# Mutating a nanobody against ribosomal protein eS24

The surface this nanobody covers has three parts: a loop bearing two exposed leucines, a sheet of strands where charged side chains surround a tyrosine, and a short helix with the loop that follows it. It belongs to eS24, a protein of the small ribosomal subunit from Methanothermobacter.

Target sequence: MEIKITDEKENPLLSRTEIKFECLYHGEPTPKILEVKKKLVAMLNSDKDLLVVDALKPYFGEGKAKGYAKLYQDKKALEEIEQKHVIEKNLEEKMETEGEE

Starting nanobody (VHH): QVQLVETGGGLVQPGGSLRLSCTASGFSVSTYAMTWYRQAPGKQRELVAVILAKDDRPNYTDSVRGRFTISRDNTKNMVYLQMNSLKPEDTAVYYCNVDNGYSWGQGTQVTVSS

Predicted starting complex, target first:
């Protein structure tokens, strides 16, 4: 899967950068939110705990999707501003689990 | 379908007041951060004000702080921008925006002129 960032805009009133991107995945299933998040974190050299992927919208029949992500300035801003359902779909399974399986 | 419709723009003299309304459909204004932007002729669209979903906490760009007030009416599914002490530099098309990355209203023109 390949990601192409198409727009980055600062939003100082919400303490974040708002990122639009395209995700290319010819012949593969639509990527999951967490797969896209991992690549964006690496591409932006950012902190995984400050970046959320809000949406991934496939183009019908094209093997690509457009996406929206937000990179917060700090954890407090993310927690105060971001919607609970967006936070929840961006949660990773942690190596230090909340109870070993 | 998400829709946003701005109303309440008009021509007003310097020092005057206007109240803009944003009518939302297809989502609840109570669950999203809502933002007002404006765009003056020949300029980029700029932030004006935001209102947070969880606690209705507002924030404003410095140029409007103390003069503009953003608010929300969850029963009518509307967001407002009360604009007081208007100046010629506030002349712009004002847009309402919901935090889903893509949805914009069509805008309402505010003109402040003698």
């Amino acid at each position: 899967m390949e990601i192409k960032i198409t727009d980055e805009k600062e939003n100082p009133l919400l303490s974040r950068t708002e990122i639009k991107f395209e995700c290319l995945y010819h012949g593969e299933p639509t990527p999951k939110i967490l797969e896209v998040k991992k690549k964006l974190v690496a591409m932006l050299n950012s902190d995984k705990d400050l970046l959320v992927v809000d949406a991934l919208k496939p183009y019908f029949g094209e093997g690509k999707a457009k996406g929206y992500a937000k990179l917060y300035q700090d954890k407090k801003a993310l927690e105060e501003i971001e919607q609970k359902h967006v936070i929840e779909k961006n949660l990773e399974e942690k190596m230090e689990t909340e109870g070993e399986e | 379908q998400v829709q946003l419709v701005e109303t309440g723009g008009g021509l007003v003299q310097p020092g005057g007041s206007l109240r803009l309304s944003c009518t939302a459909s297809g989502f609840s204004v109570s669950t999203y951060a809502m933002t007002w932007y404006r765009q003056a002729p020949g300029k980029q669209r700029e932030l004006v004000a935001v209102i947070l979903a969880k606690d209705d906490r507002p924030n404003y760009t410095d140029s409007v702080r103390g003069r503009f007030t953003i608010s929300r009416d969850n029963t009518k599914n509307m967001v407002y921008l009360q604009m007081n002490s208007l100046k010629p530099e506030d002349t712009a098309v004002y847009y309402c925006n919901v935090d889903n990355g893509y949805s914009w209203g069509q805008g309402t023109q505010v003109t402040v002129s003698s």

Nothing here is measured in a lab: every structure and every outcome comes from computation. Numbering is sequential along each chain and follows no antibody scheme.

At the start, the binder's framework residue L47 and CDR2 residues V50 and N59 meet the target's leucine loop, N11 to L14. Binder L52, K54 and R57 in CDR2 and Y32 in CDR1 reach target residues E79 to Q83, while CDR3 lies on the strands. All mutations are in the binder, and each mutant is built from and compared with the best design so far.

## L52S + D99P + G101T

This mutant ranks far worse, with no reliable pose. Originally, binder L52 rests on target I81, D99 forms salt bridges with target R16 and K70, and the G101 backbone hydrogen-bonds to target K20. Serine gives up hydrophobic surface, proline removes the charge and threonine adds bulk, so the blame cannot be assigned to one change.

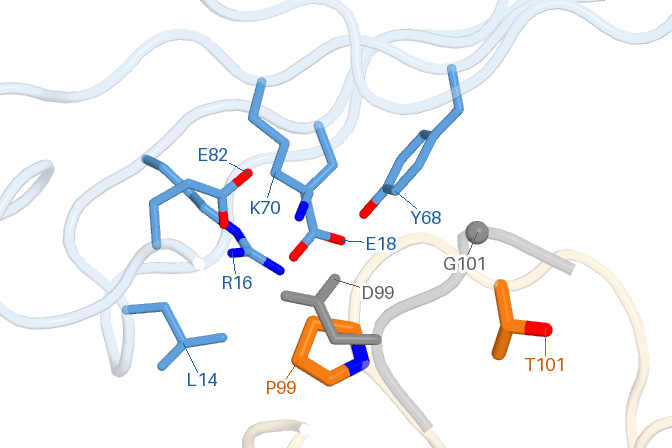
D99P and G101T laid onto the earlier pose near target R16, Y68 and K70, with old side chains gray, new ones orange and target residues blue. Here and below, any dashes link polar atoms that lie close in one sampled model; some don't hold up in repeat predictions, and the text doesn't count them.

## V50F

Predicted binding is much weaker with V50F. The valine sits against target L13 and L14, whereas the phenylalanine mutant finds no dependable placement. Both side chains are hydrophobic, which suggests that the ring is too large for this spot.

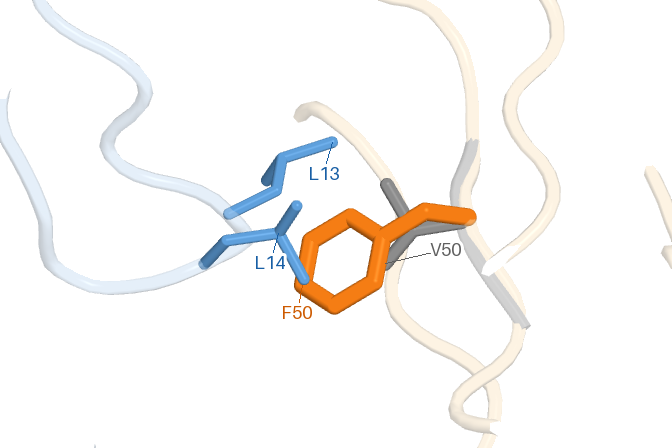
V50F laid onto the earlier pose beside target L13 and L14.

## V50Q

V50Q is computed to be strongly unfavorable, and again the pose is uncertain. A long side chain with a polar amide is probably a poor partner for the target leucines that valine touches.

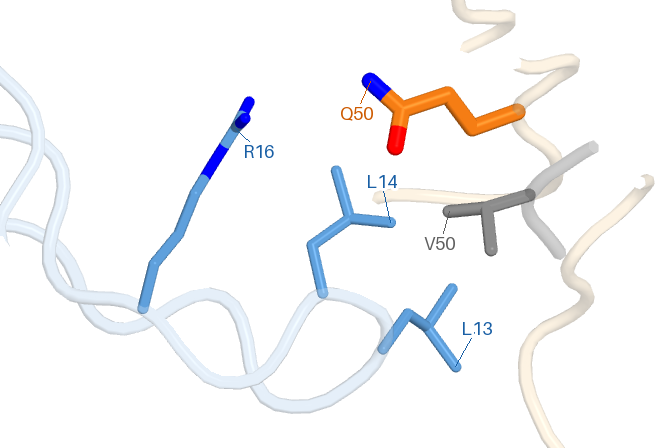
V50Q with target L13, L14 and R16.

## L52A

L52A is predicted to be very harmful, leaving no trustworthy arrangement of the complex. Alanine likely falls short of target I81, which the leucine covers. Shrinking this residue is damaging by itself, so L52S may well have contributed to the first mutant's result.

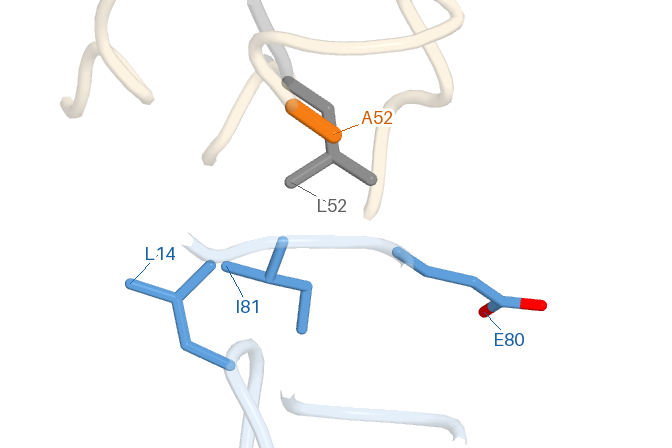
L52A near target L14, E80 and I81.

## Y32P + D99F + N100Y

Together these rank worse, and the binder has no convincing pose. Before the change, Y32 lies against target Q83, D99 pairs with target R16 and K70, and N100 only grazes target Y68. Losing the salt bridges is a plausible cause, but so are the rigid proline and the added rings.

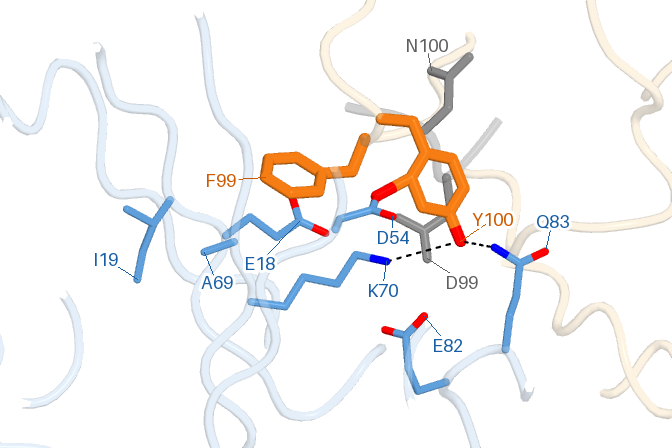
D99F and N100Y near target E18, D54, K70 and E82.

## G101V

G101V is predicted to be harmless, ranking about level with the starting design. Valine keeps the backbone hydrogen bond to target K20 and adds packing against K20 and Y68. Binder Y102 also gains packing, and the backbone of binder R45 bonds to target K9. The extra contacts bring no clear benefit, so the starting design remains the best so far.

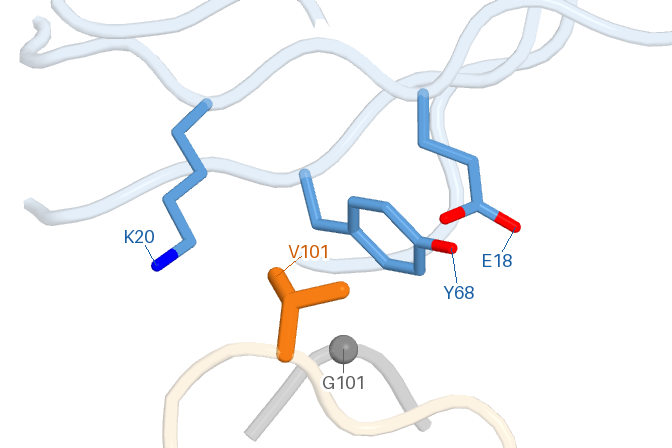
G101V beside target E18, K20 and Y68.

## N100G

With N100G, predicted binding is stronger. Asparagine hardly touches target Y68, and glycine only brushes K20 and Y68. Nearby, binder Y102 trades its packing on target K57 and Y68 for packing on K20. Glycine's flexibility may let CDR3 settle more comfortably, though the contacts alone do not explain the gain. N100G is carried forward.

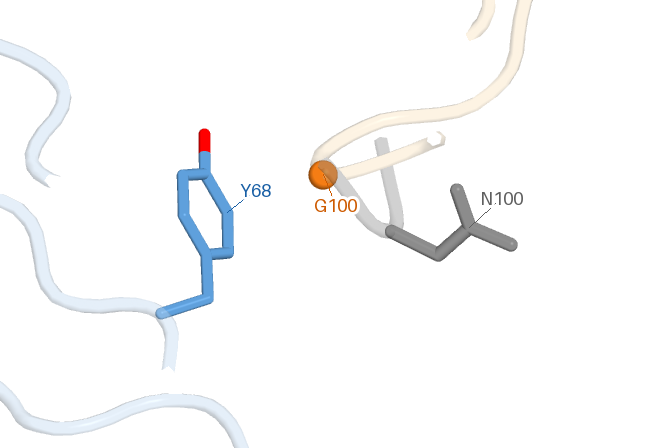
N100G near target Y68, with the old binder laid onto the new pose.

## L52K + K54R + G100I

The combination is computed to be highly unfavorable and yields no reliable pose. Lysine puts a charge where L52 meets target I81, arginine replaces a lysine that hydrogen-bonds to the backbone of target E79 and E82, and isoleucine fills position 100. The first and third changes look the most suspect, but none is tested separately.

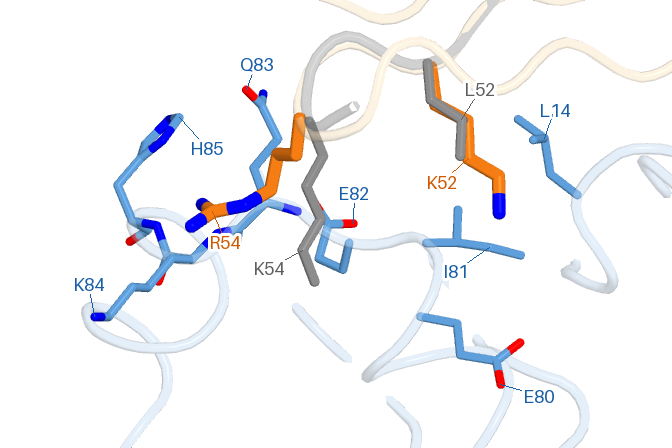
K54R and L52K laid onto the earlier pose near target E80, I81, E82 and Q83.

## Y102W

Y102W is predicted to be helpful. Tyrosine packs against target K20 and K66 and hydrogen-bonds to the G67 backbone. Tryptophan gives up that bond but spreads across target K20, A55, K57, K66, G67 and Y68. Lysines have long hydrocarbon stems, and the larger ring probably covers them and the target tyrosine more fully.

Elsewhere, binder A33 reaches target L14, and D99 gains backbone hydrogen bonds with target R16 and Y68 while losing its earlier bond to Y68 and moving away from the like charge of E18. Binder N59 loses its bond to target L13. The best design so far now carries N100G + Y102W.

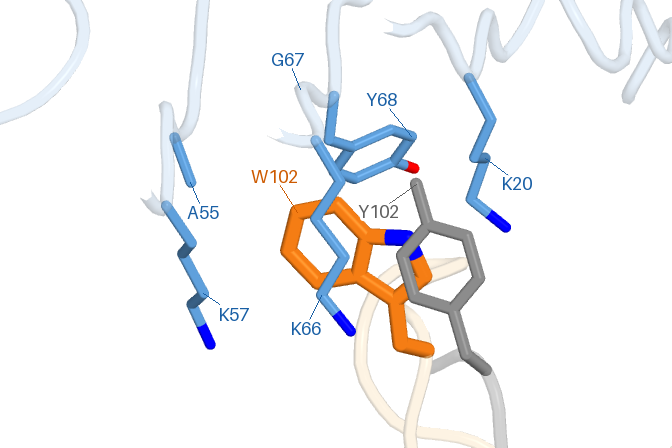
Y102W among target K20, A55, K57, K66, G67 and Y68.

## V50I

V50I ranks worse. Isoleucine touches target L13 and L14 just as valine does, but the surrounding changes that came with W102 reverse, including the A33 contact and the D99 backbone bonds. The extra methyl group may nudge the binder, although these contacts do not establish the cause. Valine stays.

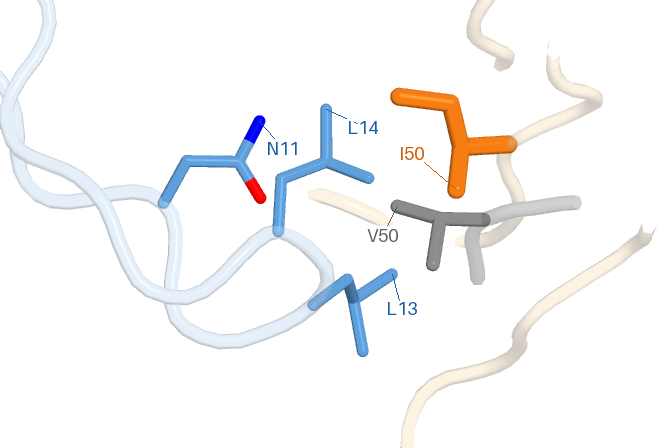
V50I beside target N11, L13 and L14.

## G101D

Predicted binding becomes much weaker with G101D. Glycine lightly touches target K20 and Y68, while aspartate makes no lasting contact, even with that lysine nearby. The A33 contact and D99 backbone bonds also disappear. Since valine is tolerated here in the starting design, charge may matter more than size, though the surrounding loop has since changed.

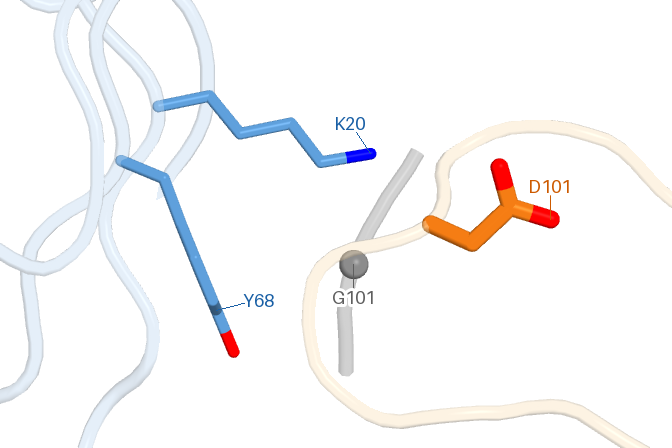
G101D near target K20 and Y68.

## T31N + G101L + W102Y

This trio ranks far worse, and its placement on the target is unresolved. It alters T31, which has a backbone hydrogen bond with target Q83, puts a bulky leucine where glycine skims K20 and Y68, and gives up tryptophan's broad packing. Earlier designs hold a pose with Y102, so the reversion alone is unlikely to explain everything.

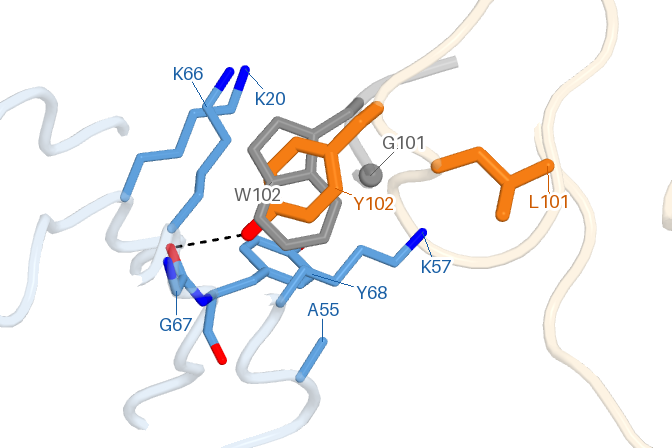
W102Y and G101L near target K20, K57, K66 and Y68.

## Y32F + G100E + G101A

These mutations are predicted to be very harmful together. Phenylalanine preserves tyrosine's packing on target Q83. In CDR3, however, G100 had backbone hydrogen bonds with target K20 and Y68, and neither E100 nor A101 keeps a stable contact. D99 also loses its backbone bond to target R16. This points toward the glycine replacements without separating them.

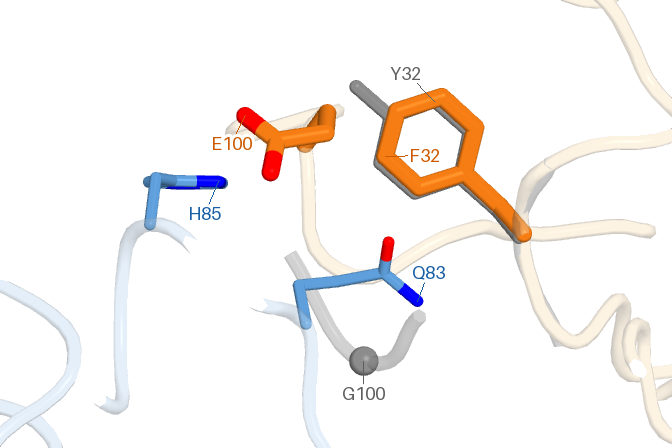
G100E and Y32F with target Q83 and H85, the old binder laid onto the new pose.

## Y32Q

Y32Q is computed to be neutral. Glutamine scarcely reaches target Q83, so the tyrosine's packing there seems dispensable. The contacts of binder A33, N59 and D99 shift just as they do with V50I, yet without a penalty, a warning against reading much into that pattern. Y32 is kept.

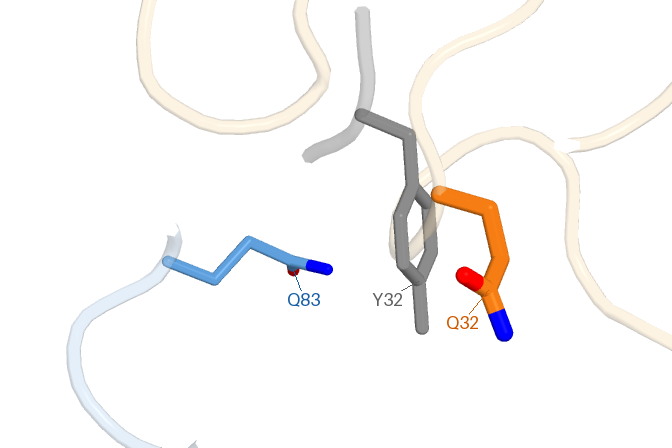
Y32Q next to target Q83.

## T35V + D99L + G101R

The mutant is computed to be strongly unfavorable, with no credible pose. T35 has only a glancing contact with target L14, and G101 with K20 and Y68. Leucine removes the D99 salt bridges to target R16 and K70, while arginine brings positive charge near K20. Either could plausibly upset CDR3, but the effects are not isolated.

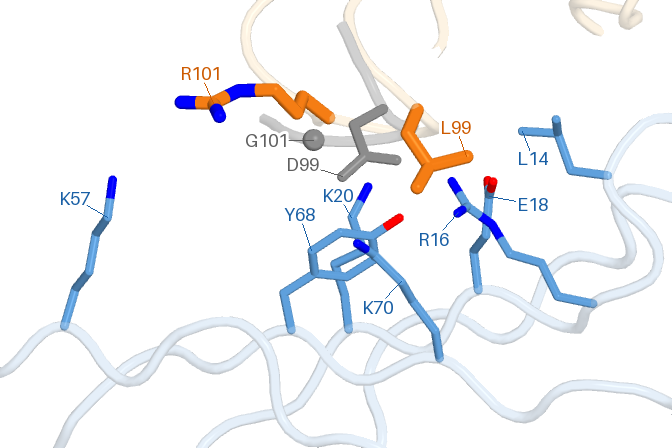
D99L and G101R laid onto the earlier pose near target R16, K20, Y68 and K70.

## Y32R + V50I + N59H

This combination ranks better. R32 exchanges tyrosine's packing on target Q83 for a salt bridge with D54, despite approaching the like charge of K70. I50 keeps valine's contacts with target L13 and L14, and H59 packs on both leucines where asparagine packs only on L13. Binder L52 also reaches L14, while the A33 contact and D99 backbone bonds are lost.

Because V50I is unfavorable alone, its partners may offset it or change how it fits. The salt bridge and fuller leucine coverage are both reasonable explanations for the gain. All three mutations are carried forward.

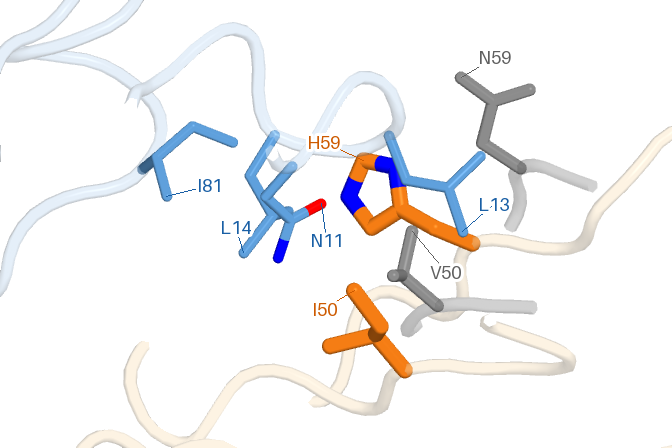
V50I and N59H near target N11, L13, L14 and I81.

## T31S + H59L + D99N

Predicted binding is far weaker for this mutant, whose pose is uncertain. T31 had a backbone bond with target Q83, and H59 covered L13 and L14. Asparagine resembles D99 in shape but cannot form its salt bridges with target R16 and K70. That is a likely cause, though the other two mutations may contribute.

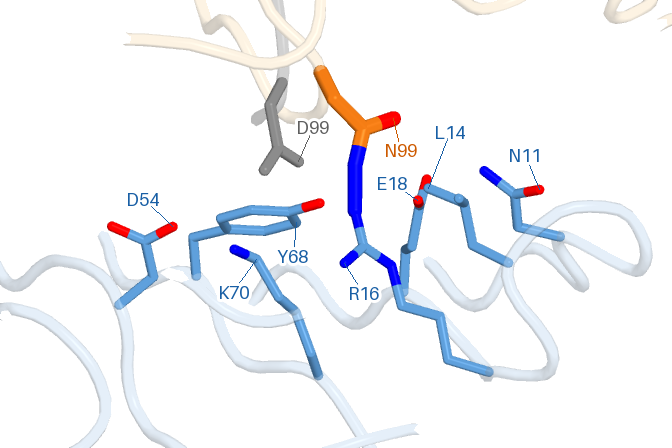
D99N among target R16, E18, D54, Y68 and K70.

## The resulting design

The best design overall carries Y32R + V50I + N59H + N100G + Y102W. It ranks far better than the start, and its interface is predicted with confidence.

Final sequence: QVQLVETGGGLVQPGGSLRLSCTASGFSVSTRAMTWYRQAPGKQRELVAIILAKDDRPHYTDSVRGRFTISRDNTKNMVYLQMNSLKPEDTAVYYCNVDGGWSWGQGTQVTVSS

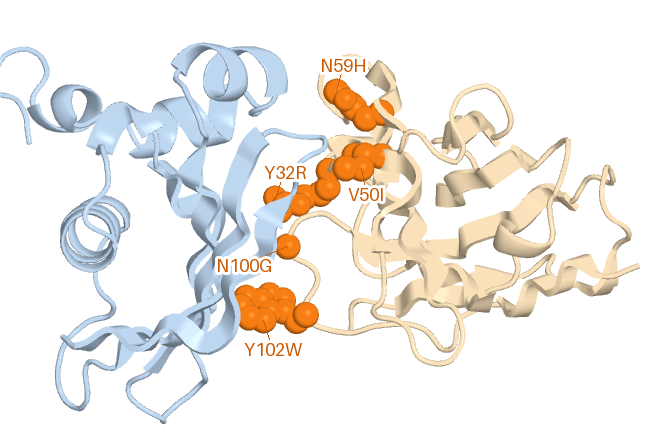
The final complex, with the target pale blue, the binder pale orange and side chains that differ from the start as orange spheres.

## What this target wants from a binder

Around target L13, L14 and I81, the predictions favor closely fitted packing from binder L47, I50, L52 and H59, with T61 alongside. Position 50 suits valine, or isoleucine in the company of R32 and H59, while phenylalanine and glutamine are best avoided. Position 52 favors keeping leucine over shortening it.

On the strands, the predictions favor tryptophan at binder position 102, lying across target K20, K66 and Y68, and glycine at 100. Position 101 accepts glycine or, in the starting design, valine, but aspartate is disfavored. Binder D99 pairs with target R16 and K70, and every mutant replacing it ranks worse, although always with other mutations present.

Position 32 appears more permissive, and arginine there can pair with target D54. Binder T31 and K54 complete the interface with hydrogen bonds at target Q83 and E79. Overall, the predictions favor snug coverage of the leucine loop, an acidic side chain facing R16 and K70, and a glycine-rich CDR3 that presents a broad aromatic ring to the sheet.